Designing an antibody against the B chain of heat-labile enterotoxin IIA

The target is the B chain of heat-labile enterotoxin IIA from Escherichia coli. The site spans several strands and their neighbouring loops, with a surface rich in serine and threonine beside a small hydrophobic patch.

Target sequence: QVYAGVSEHFRNICNQTTADIVAGVQLKKYIADVNTNTRGIYVVSNTGGVWYIPGGRDYPDNFLSGEIRKTAMAAILSDTKVNLCAKTSSSPNHIWAMELDRES

Starting antibody Fv: VH: EVQLVQSGAEVKKPGASVKVSCKASGYTFKSEIIHWVRQAPGQGLEWIGGIERGDGDKYYRRKFQGRVTMTADTSTSTVYMELSSLRSEDTAVYYCARRPLPNTPTMNHLLYWGQGTLVTVSS VL: DVQVTQSPSSLSASVGDRVTITCRSSQSISDNSLFTYYSWYLHKPGKAPQLLIYDISNRLSGVPDRFSGSGSGTDFTLTISSLQPEDFATYYCLQNYNNPYTFGQGTKVEIK

Modelled complex:
Amino acid sequence: QVYAGVSEHFRNICNQTTADIVAGVQLKKYIADVNTNTRGIYVVSNTGGVWYIPGGRDYPDNFLSGEIRKTAMAAILSDTKVNLCAKTSSSPNHIWAMELDRES
Amino acid sequence: EVQLVQSGAEVKKPGASVKVSCKASGYTFKSEIIHWVRQAPGQGLEWIGGIERGDGDKYYRRKFQGRVTMTADTSTSTVYMELSSLRSEDTAVYYCARRPLPNTPTMNHLLYWGQGTLVTVSS
Amino acid sequence: DVQVTQSPSSLSASVGDRVTITCRSSQSISDNSLFTYYSWYLHKPGKAPQLLIYDISNRLSGVPDRFSGSGSGTDFTLTISSLQPEDFATYYCLQNYNNPYTFGQGTKVEIK
Repeated sequence: QVYAGVSEHFRNICNQTTADIVAGVQLKKYIADVNTNTRGIYVVSNTGGVWYIPGGRDYPDNFLSGEIRKTAMAAILSDTKVNLCAKTSSSPNHIWAMELDRES
Repeated sequence: EVQLVQSGAEVKKPGASVKVSCKASGYTFKSEIIHWVRQAPGQGLEWIGGIERGDGDKYYRRKFQGRVTMTADTSTSTVYMELSSLRSEDTAVYYCARRPLPNTPTMNHLLYWGQGTLVTVSS
Repeated sequence: DVQVTQSPSSLSASVGDRVTITCRSSQSISDNSLFTYYSWYLHKPGKAPQLLIYDISNRLSGVPDRFSGSGSGTDFTLTISSLQPEDFATYYCLQNYNNPYTFGQGTKVEIK
């Protein structure tokens, strides 16, 4: 499950967690939702996958989730693929880390 | 291709335990949940619970709490569901199931199912 | 827990008939098309359940066009527009928004 174009550092940080690497994802939508039960930031890929970026009420003290959100927005605006470290046990799946790769 | 293969049929007496295995082949994630669903004769499908392979987190339906134990062996890509204190109403076909790859439109839905394991509890 | 009530429990119909199966959940499941956790399964004896419709209305690849799903809020419907002999089976709806996952009671469809 090691993919070309995933940096060594990103592989190392993801492999130390229970999450999985999902490489080369093309994000198409960025959704900010403030409704009580669905509050948060969601991203949708070109293949229809939907991911949740944790933060806000769910993770109030995790300021780094804000950086993941900025990375997702930058990727969408620049039409650049991302590598995800994602927990695939949730509905929807949760993004724990994101790597933007301009060269891919 | 993702495939779930379950252990064979079991015949047990009331009060015994049964342990059903579900081996995954093809592409798997460590954070995926393997779900267990059963169908007793003449009854509908019933969700029992699930286990996350990588961290061993377990989710049991309240009805089964105290009688069900789910475990995972990541080295063999196998999960186990053990049901104890068996009763005749536990006679059923037991299925394992999982969600597909996460970058797909079906990612939230149980797409892949094992072939089923018949457990018969008779005196 | 979200309760799901499915009706009818059984029906008999002729080839070519239009059949409709309904499910009602005890809580509104988000009707935001982004996060719909309602699906329909077909189950034949001796076979594993098969996903037919996901996210309320999306047909899984390979499922015939005669199968369609619709609904919002608490009410969800599976429709078979022209029943075929191979469609005799038991159909289940499933909500997987919250643990525990809950299936409807099932609808057995018999061909006359």

H: and L: mark the antibody's heavy and light chains, and residues without a prefix belong to the target. Numbering runs sequentially along each chain. All structures and binding outcomes here are computed, and none is measured.

At the start, the heavy chain's CDR-H1 and CDR-H2 loops meet the stretches Thr17 to Asp20 and Lys87 to Ser89. CDR-H3 reaches Ser45 to Trp51 and Thr88 to Asn93, while CDR-L1 covers Ile31, Tyr42 and Val50. Each design is compared with the parent sequence, meaning the best one so far.

1. The swaps are H:Ile33 to Leu, H:Glu52 to Asp, H:Thr104 to Ser and L:Phe35 to Ile. H:Ile33 rests on Ser89, H:Glu52 bonds to Lys87 and Ser89, H:Thr104 grazes Thr47 and Gly49, and L:Phe35 lies against Tyr42. With these swaps, the predicted complex stays about as stable as before, and the parent sequence stands. The new heavy-chain residues resemble the old ones and keep their contacts. L:Ile35 loses Tyr42 at no evident net cost.

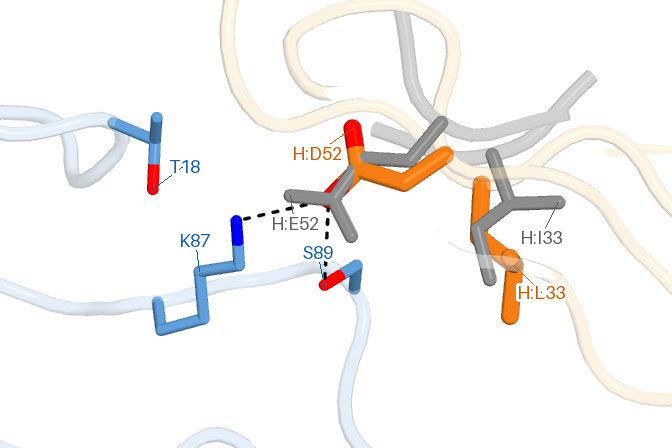
H:Glu52 to Asp and H:Ile33 to Leu near Thr18, Lys87 and Ser89, with old side chains gray, new ones orange and target residues blue. Each close-up shows one of several predicted models, with close polar atoms joined by dashes; the discussion ignores those that don't recur across predictions.

2. This design combines H:Glu52 to Asp, H:Thr104 to Ser, L:Asp31 to Glu and L:Asn98 to Asp. Of the old residues, only H:Glu52 is firmly engaged, with Lys87 and Ser89. Here is the call: predicted binding is flat, and nothing carries forward. H:Asp52 keeps the salt bridge and hydrogen bond, and neither light-chain position gains a lasting contact, which probably explains the tie.

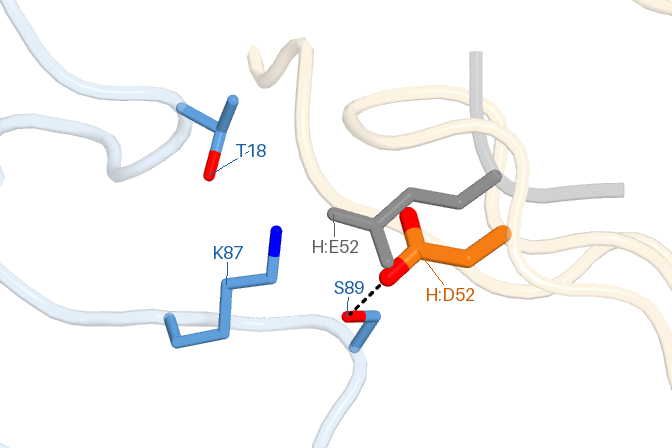
H:Glu52 to Asp beside Thr18, Lys87 and Ser89.

3. H:Thr104 to Ser is logged alone, at a residue that skims Thr47 and Gly49. Predicted affinity for the target is maintained, and the parent sequence stays. Serine still brushes Thr47, so threonine's extra methyl group seems to contribute little.

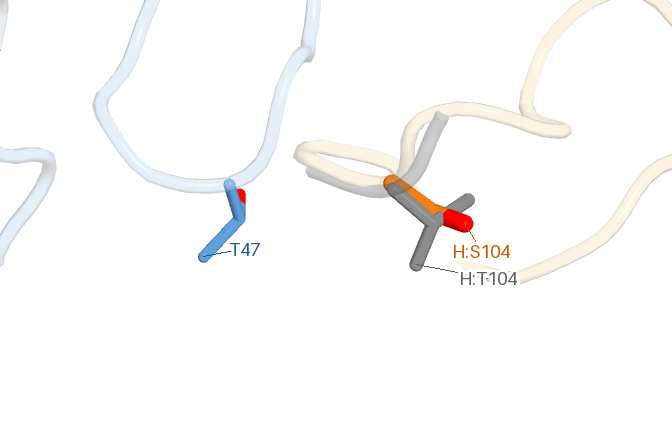
H:Thr104 to Ser next to Thr47.

4. The swaps are H:Ile33 to Leu, H:Asn103 to Gly, H:Met107 to Glu and L:Tyr37 to Phe. H:Ile33 touches Ser89, H:Asn103 hydrogen-bonds to Ser45 and Thr47, H:Met107 covers Gly49, Val50, Trp51 and Asn93, and L:Tyr37 meets Ser91 and Pro92. Owing to these swaps, the modelled complex weakens greatly, and they are dropped. The antibody can no longer be placed reliably. Removing the asparagine's hydrogen bonds and putting a charge beside Val50 and Trp51 are both plausible causes.

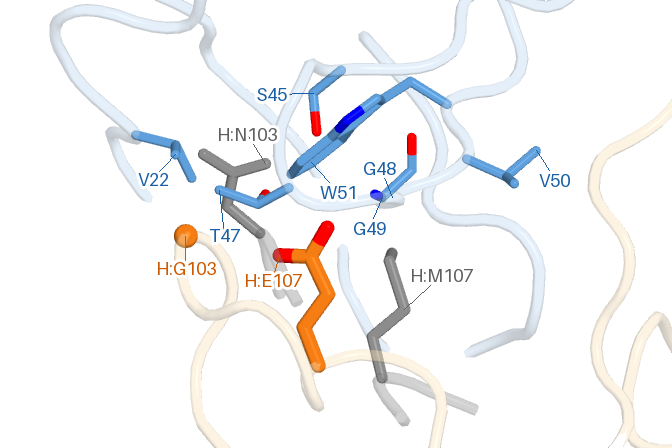
H:Met107 to Glu and H:Asn103 to Gly, with Ser45, Thr47, Val50 and Trp51.

5. Next come H:Phe29 to Met, H:Ile33 to His, H:Asn103 to Ile and L:Leu34 to Glu. H:Phe29 leans on Asp20 and Thr88, H:Ile33 touches Ser89, H:Asn103 bonds to Ser45 and Thr47, and L:Leu34 sits among Ile31, Tyr42 and Val50. The call is that predicted binding is far down, so the parent sequence holds. The binding geometry becomes uncertain. Isoleucine cannot replace an amide's hydrogen bonds, and glutamate suits a hydrophobic patch poorly, though neither effect is isolated.

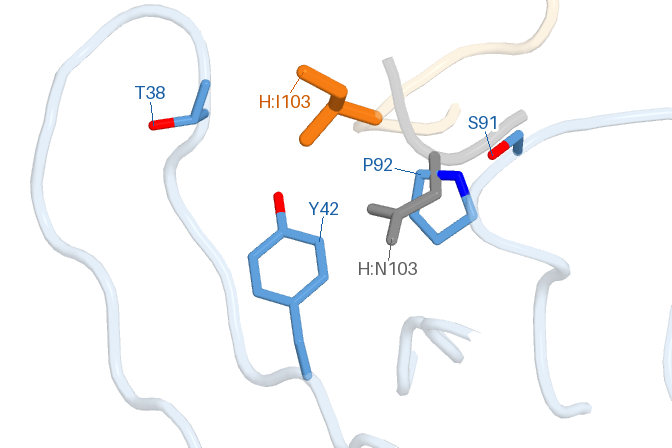
H:Asn103 to Ile with Thr38, Tyr42, Ser91 and Pro92, the old binder superimposed on the new pose.

6. Logged here are H:Thr104 to Ser, H:Met107 to Thr, H:Leu111 to Ala and L:Asp31 to Glu. H:Met107 lies across Gly49, Val50, Trp51 and Asn93, while the others have little or no contact. Predicted affinity is slightly improved, and this design becomes the parent sequence. H:Thr107 trades broad packing for a hydrogen bond to Asn93, L:Glu31 just reaches Thr38, and L:Asn32 settles against Thr38 too. These contacts may supply the small gain, but the credit belongs to the set.

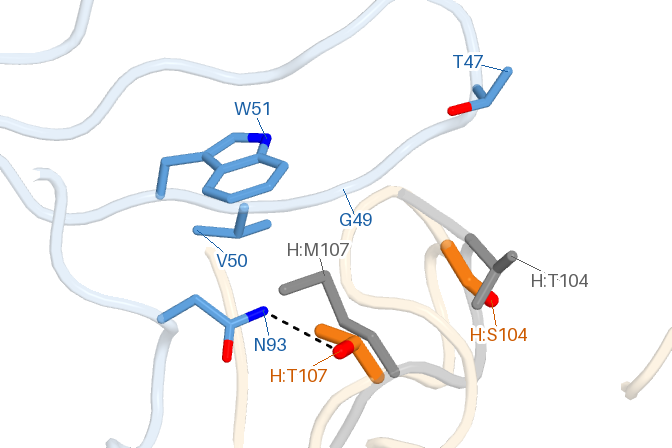
H:Met107 to Thr and H:Thr104 to Ser among Thr47, Gly49, Val50, Trp51 and Asn93.

7. The swaps are H:Phe29 to His, H:Ser104 to His, H:Pro105 to Tyr and L:Ser33 to Lys. H:Phe29 touches Asp20, H:Ser104 skims Thr47 through Gly49, H:Pro105 rests on Gly48, and L:Ser33 has no regular partner. Owing to this combination, the computed complex weakens sharply, and the design is discarded. No dependable arrangement emerges. Adjacent large rings, together with the loss of proline's constraint, may distort CDR-H3 where it passes the target.

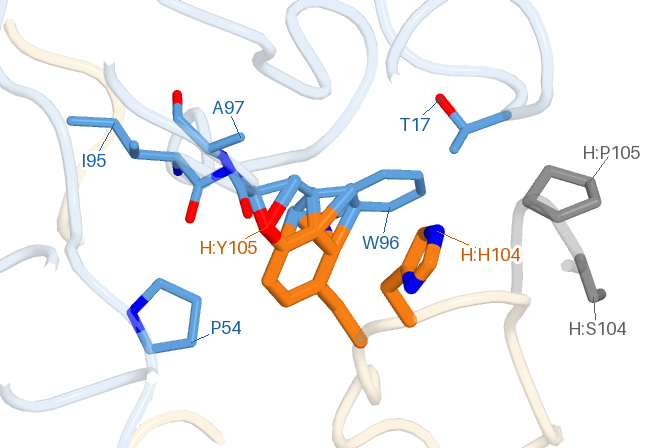
H:Pro105 to Tyr and H:Ser104 to His with Thr17, Pro54 and Trp96, the old binder overlaid on the new pose.

8. This design pairs H:Arg99 to Ser with H:Ser104 to Phe. H:Arg99 hydrogen-bonds to Asn93 and the backbone of Thr88, Ser89 and Ser90, whereas H:Ser104 only grazes Thr47 through Gly49. Here is the call for the pair: expected binding is steeply down, and neither swap is kept. The new contacts are too uncertain to read. Serine is probably too short to replace arginine along that loop, although phenylalanine's bulk could also be responsible.

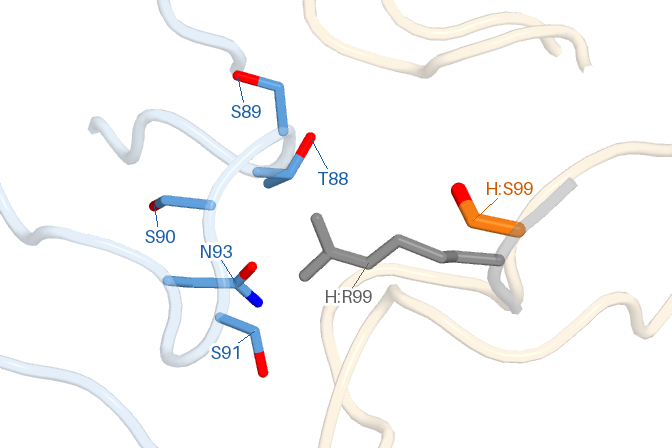
H:Arg99 to Ser beside Thr88, Ser89, Ser90, Ser91 and Asn93.

9. H:Ile33 to Leu and L:Phe35 to Ile are logged together. H:Ile33 touches Ser89, and L:Phe35 now contacts Tyr42, Val50 and Pro92. Predicted affinity is greatly worsened, and the parent sequence remains. The model finds no trustworthy placement. Both swaps are tolerated in design 1, so their effect appears to depend on the surrounding sequence, in a way the contacts do not explain.

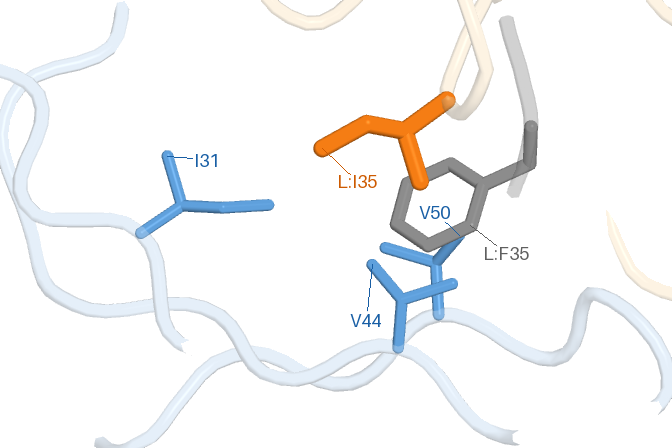
L:Phe35 to Ile with Ile31, Val44 and Val50, the old binder superimposed on the new pose.

10. The swaps are H:Glu52 to Asp and H:Pro105 to Ala. The glutamate engages Lys87 and Ser89, and the proline rests on Gly48. With both swaps, the modelled complex holds about as well as before, and neither is adopted. H:Asp52 preserves the polar bonds, while H:Ala105 only brushes Gly49. The proline ring therefore looks dispensable here.

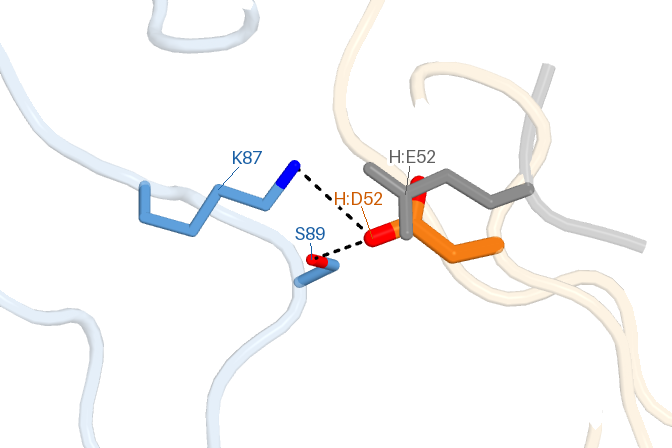
H:Glu52 to Asp facing Lys87 and Ser89.

11. H:Glu52 to Asp now comes alone, shortening the acid that bonds to Lys87 and Ser89. The call for this swap is that predicted binding is flat, leaving the parent sequence unchanged. Aspartate packs less against Ser89 but retains the salt bridge and hydrogen bond, so either acid seems to serve.

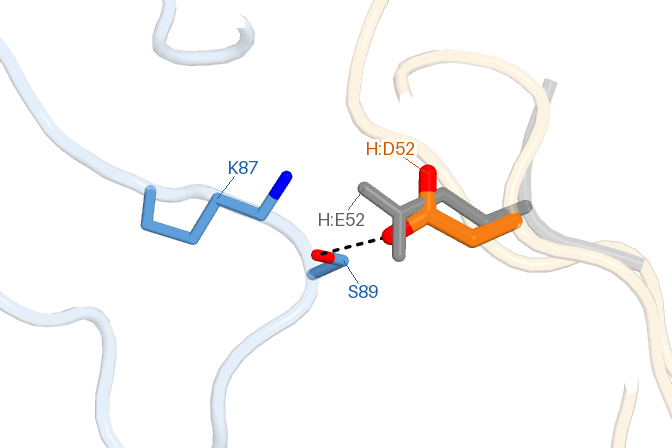
The single swap H:Glu52 to Asp, with Lys87 and Ser89.

12. L:Ser33 to Lys is logged at a position with no consistent target contact. Computed affinity is maintained, and the swap is left behind. Lysine finds no lasting partner either. Its neutrality suggests that the loss in design 7 involves the heavy-chain swaps.

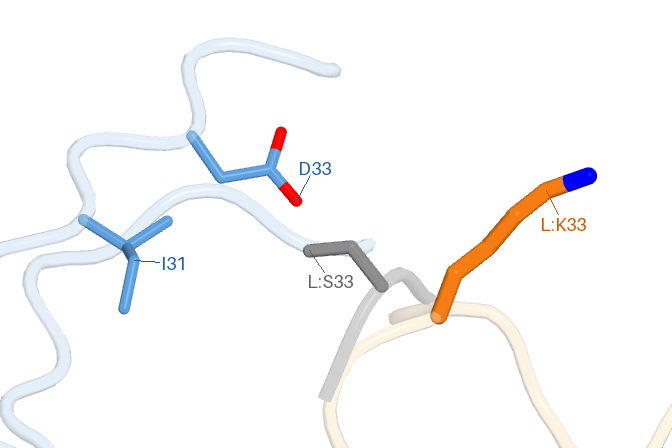
L:Ser33 to Lys near the target's Ile31 and Asp33.

13. This design makes H:Lys30 to Trp, H:Ser31 to Tyr, H:Arg99 to Tyr and H:Ser104 to Leu. H:Lys30 hydrogen-bonds to Thr17, Ala19 and Asp20, H:Ser31 to Asp20, Thr88 and Ser89, and H:Arg99 to Thr88 through Ser90 and Asn93. H:Ser104 lightly touches Thr47 through Gly49. Owing to these swaps, the predicted complex weakens severely, and all are rejected. Where the antibody sits is now unclear. Bulky aromatics probably disrupt the close polar network, though no single swap can be blamed.

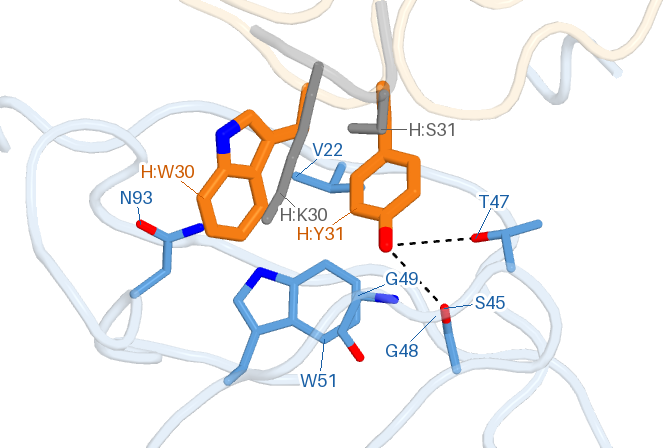
H:Ser31 to Tyr and H:Lys30 to Trp with Val22, Thr47, Trp51 and Asn93, the old binder overlaid on the new pose.

14. The swaps are H:Phe29 to Tyr, H:Glu52 to Asp, L:Phe35 to Ile and L:Asn98 to Asp. H:Phe29 touches Asp20, H:Glu52 engages Lys87 and Ser89, L:Phe35 meets Tyr42, Val50 and Pro92, and L:Asn98 has no stable contact. Here is the call: predicted binding is up, and all four enter the parent sequence. H:Tyr29 reaches Val22 as well as Asp20, H:Asp52 keeps only its bond to Ser89, and L:Ile35 retains Val50 and Pro92. Tyrosine's wider packing may help, but it is not tested alone.

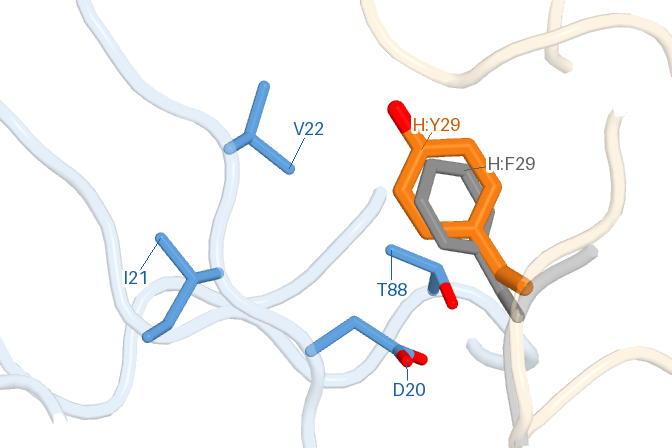
H:Phe29 to Tyr beside Asp20, Ile21, Val22 and Thr88.

15. H:Leu101 to Pro is logged at a CDR-H3 residue that does not regularly touch the target. Expected affinity is maintained, so leucine stays. Proline makes no lasting contact either, although neighbouring H:Pro102 gains packing against Val22. The loop apparently accommodates the added constraint without benefiting.

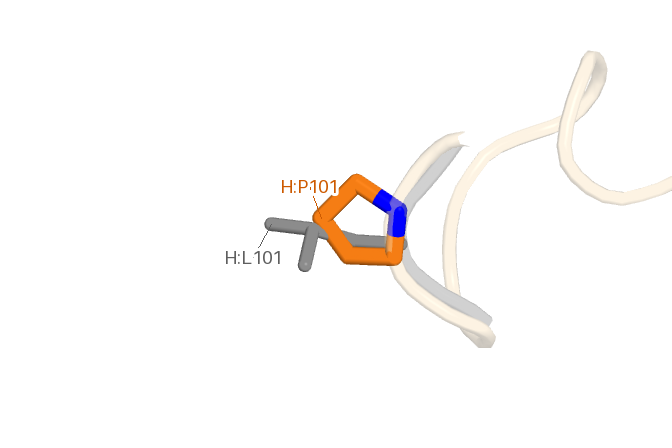
H:Leu101 to Pro, with no target residue close enough to draw.

16. H:Pro100 to Gly changes another CDR-H3 residue without a steady partner. Owing to this swap, the modelled complex strengthens, and glycine joins the parent sequence. H:Gly100 also stays off the target, while H:Ser31 gains hydrogen bonds to the backbone of Thr88 and Ser89 and loses its bond to Lys87. Extra flexibility beside H:Arg99 may let the loops settle better, but the contacts give no direct explanation.

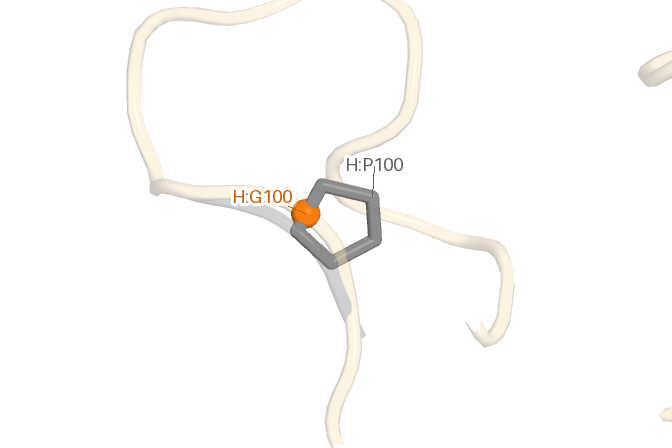
H:Pro100 to Gly, with no target residue within drawing range.

17. This design pairs H:Ser31 to Asp with H:Asn108 to His. The serine hydrogen-bonds to Asp20, Thr88 and Ser89, and the asparagine to Ser91. The call is that predicted binding is up, and both swaps carry forward. H:Asp31 keeps those partners and forms a salt bridge with Lys87, while the intermittent bridge from H:Asp52 is absent. The new acid lies near the like-charged Asp20, a cost perhaps offset by a new salt bridge between H:Lys30 and Asp20. H:His108 presses against Val50, Pro92 and Asn93 and bonds to the Asn93 backbone. Either swap, or both, could supply the gain.

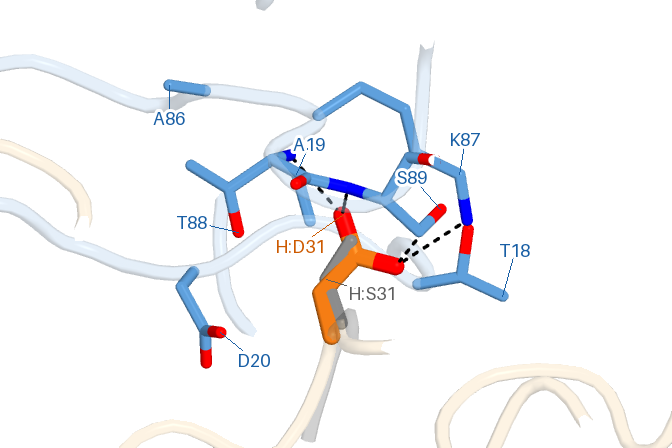
H:Ser31 to Asp among Ala19, Asp20, Lys87, Thr88 and Ser89.

18. Logged here are H:His108 to Asn and L:Glu31 to Asp. The histidine contacts Val50, Pro92 and Asn93, and the glutamate now hydrogen-bonds to Thr38. Predicted affinity is worsened, and the parent sequence is retained. H:Asn108 returns to its Ser91 bond without the ring's packing, and the shorter L:Asp31 loses Thr38. Both losses may contribute.

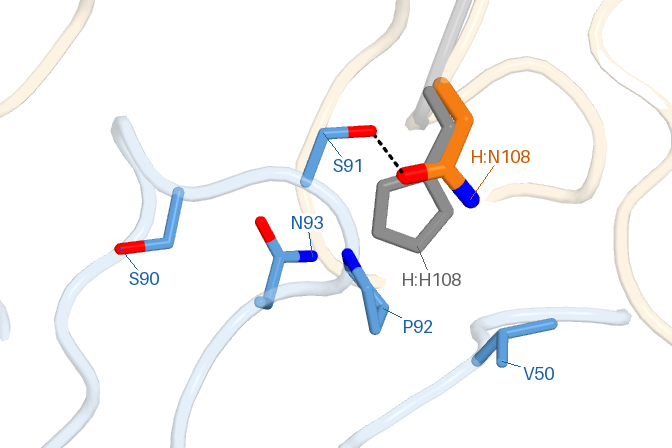
H:His108 to Asn beside Val50, Ser91, Pro92 and Asn93.

Design 17 is the best overall. It is predicted to bind far better than the start, and its interface is modelled with confidence.

Final sequence: VH: EVQLVQSGAEVKKPGASVKVSCKASGYTYKDEIIHWVRQAPGQGLEWIGGIDRGDGDKYYRRKFQGRVTMTADTSTSTVYMELSSLRSEDTAVYYCARRGLPNSPTTHHLAYWGQGTLVTVSS VL: DVQVTQSPSSLSASVGDRVTITCRSSQSISENSLITYYSWYLHKPGKAPQLLIYDISNRLSGVPDRFSGSGSGTDFTLTISSLQPEDFATYYCLQNYDNPYTFGQGTKVEIK

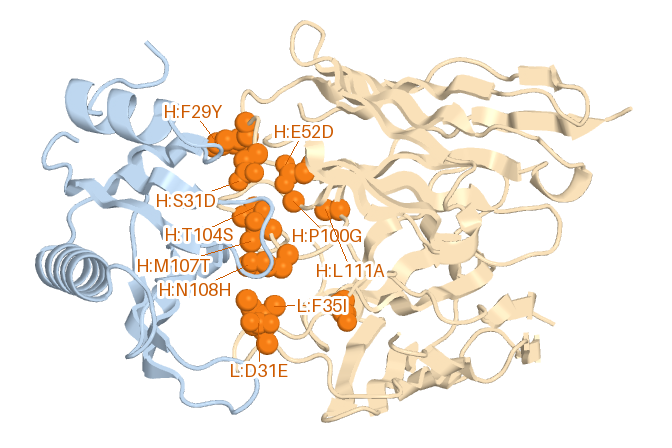
The whole final complex, with the target pale blue, the binder pale orange and side chains that differ from the start as orange spheres.

The predictions favor a binder that meets the stretch from Lys87 to Asn93 with closely fitted polar groups. That means acids at H:31 and H:55 for Lys87, either acid at H:52 for Ser89, arginine at H:99 for the loop backbone, and threonine at H:107 for Asn93. Alongside these, the favored design has an aromatic ring at H:29 and lysine at H:30 against Asp20, and asparagine at H:103 for Ser45 and Thr47.

Around Ile31, Tyr42 and Val50, the predictions favor hydrophobic side chains at L:34 and L:35, with histidine at H:108 spanning Val50 and Pro92 and glutamate at L:31 reaching Thr38. Glycine at H:100 is the only gain traced to a single swap, so the other preferences are less certain.

The predictions disfavor combinations that put bulky residues at H:30, H:31 or H:104, remove the hydrogen-bonding side chains at H:99 or H:103, or bring acids against the hydrophobic patch. Even conservative swaps, such as the pair at H:33 and L:35, need checking again whenever the parent sequence changes.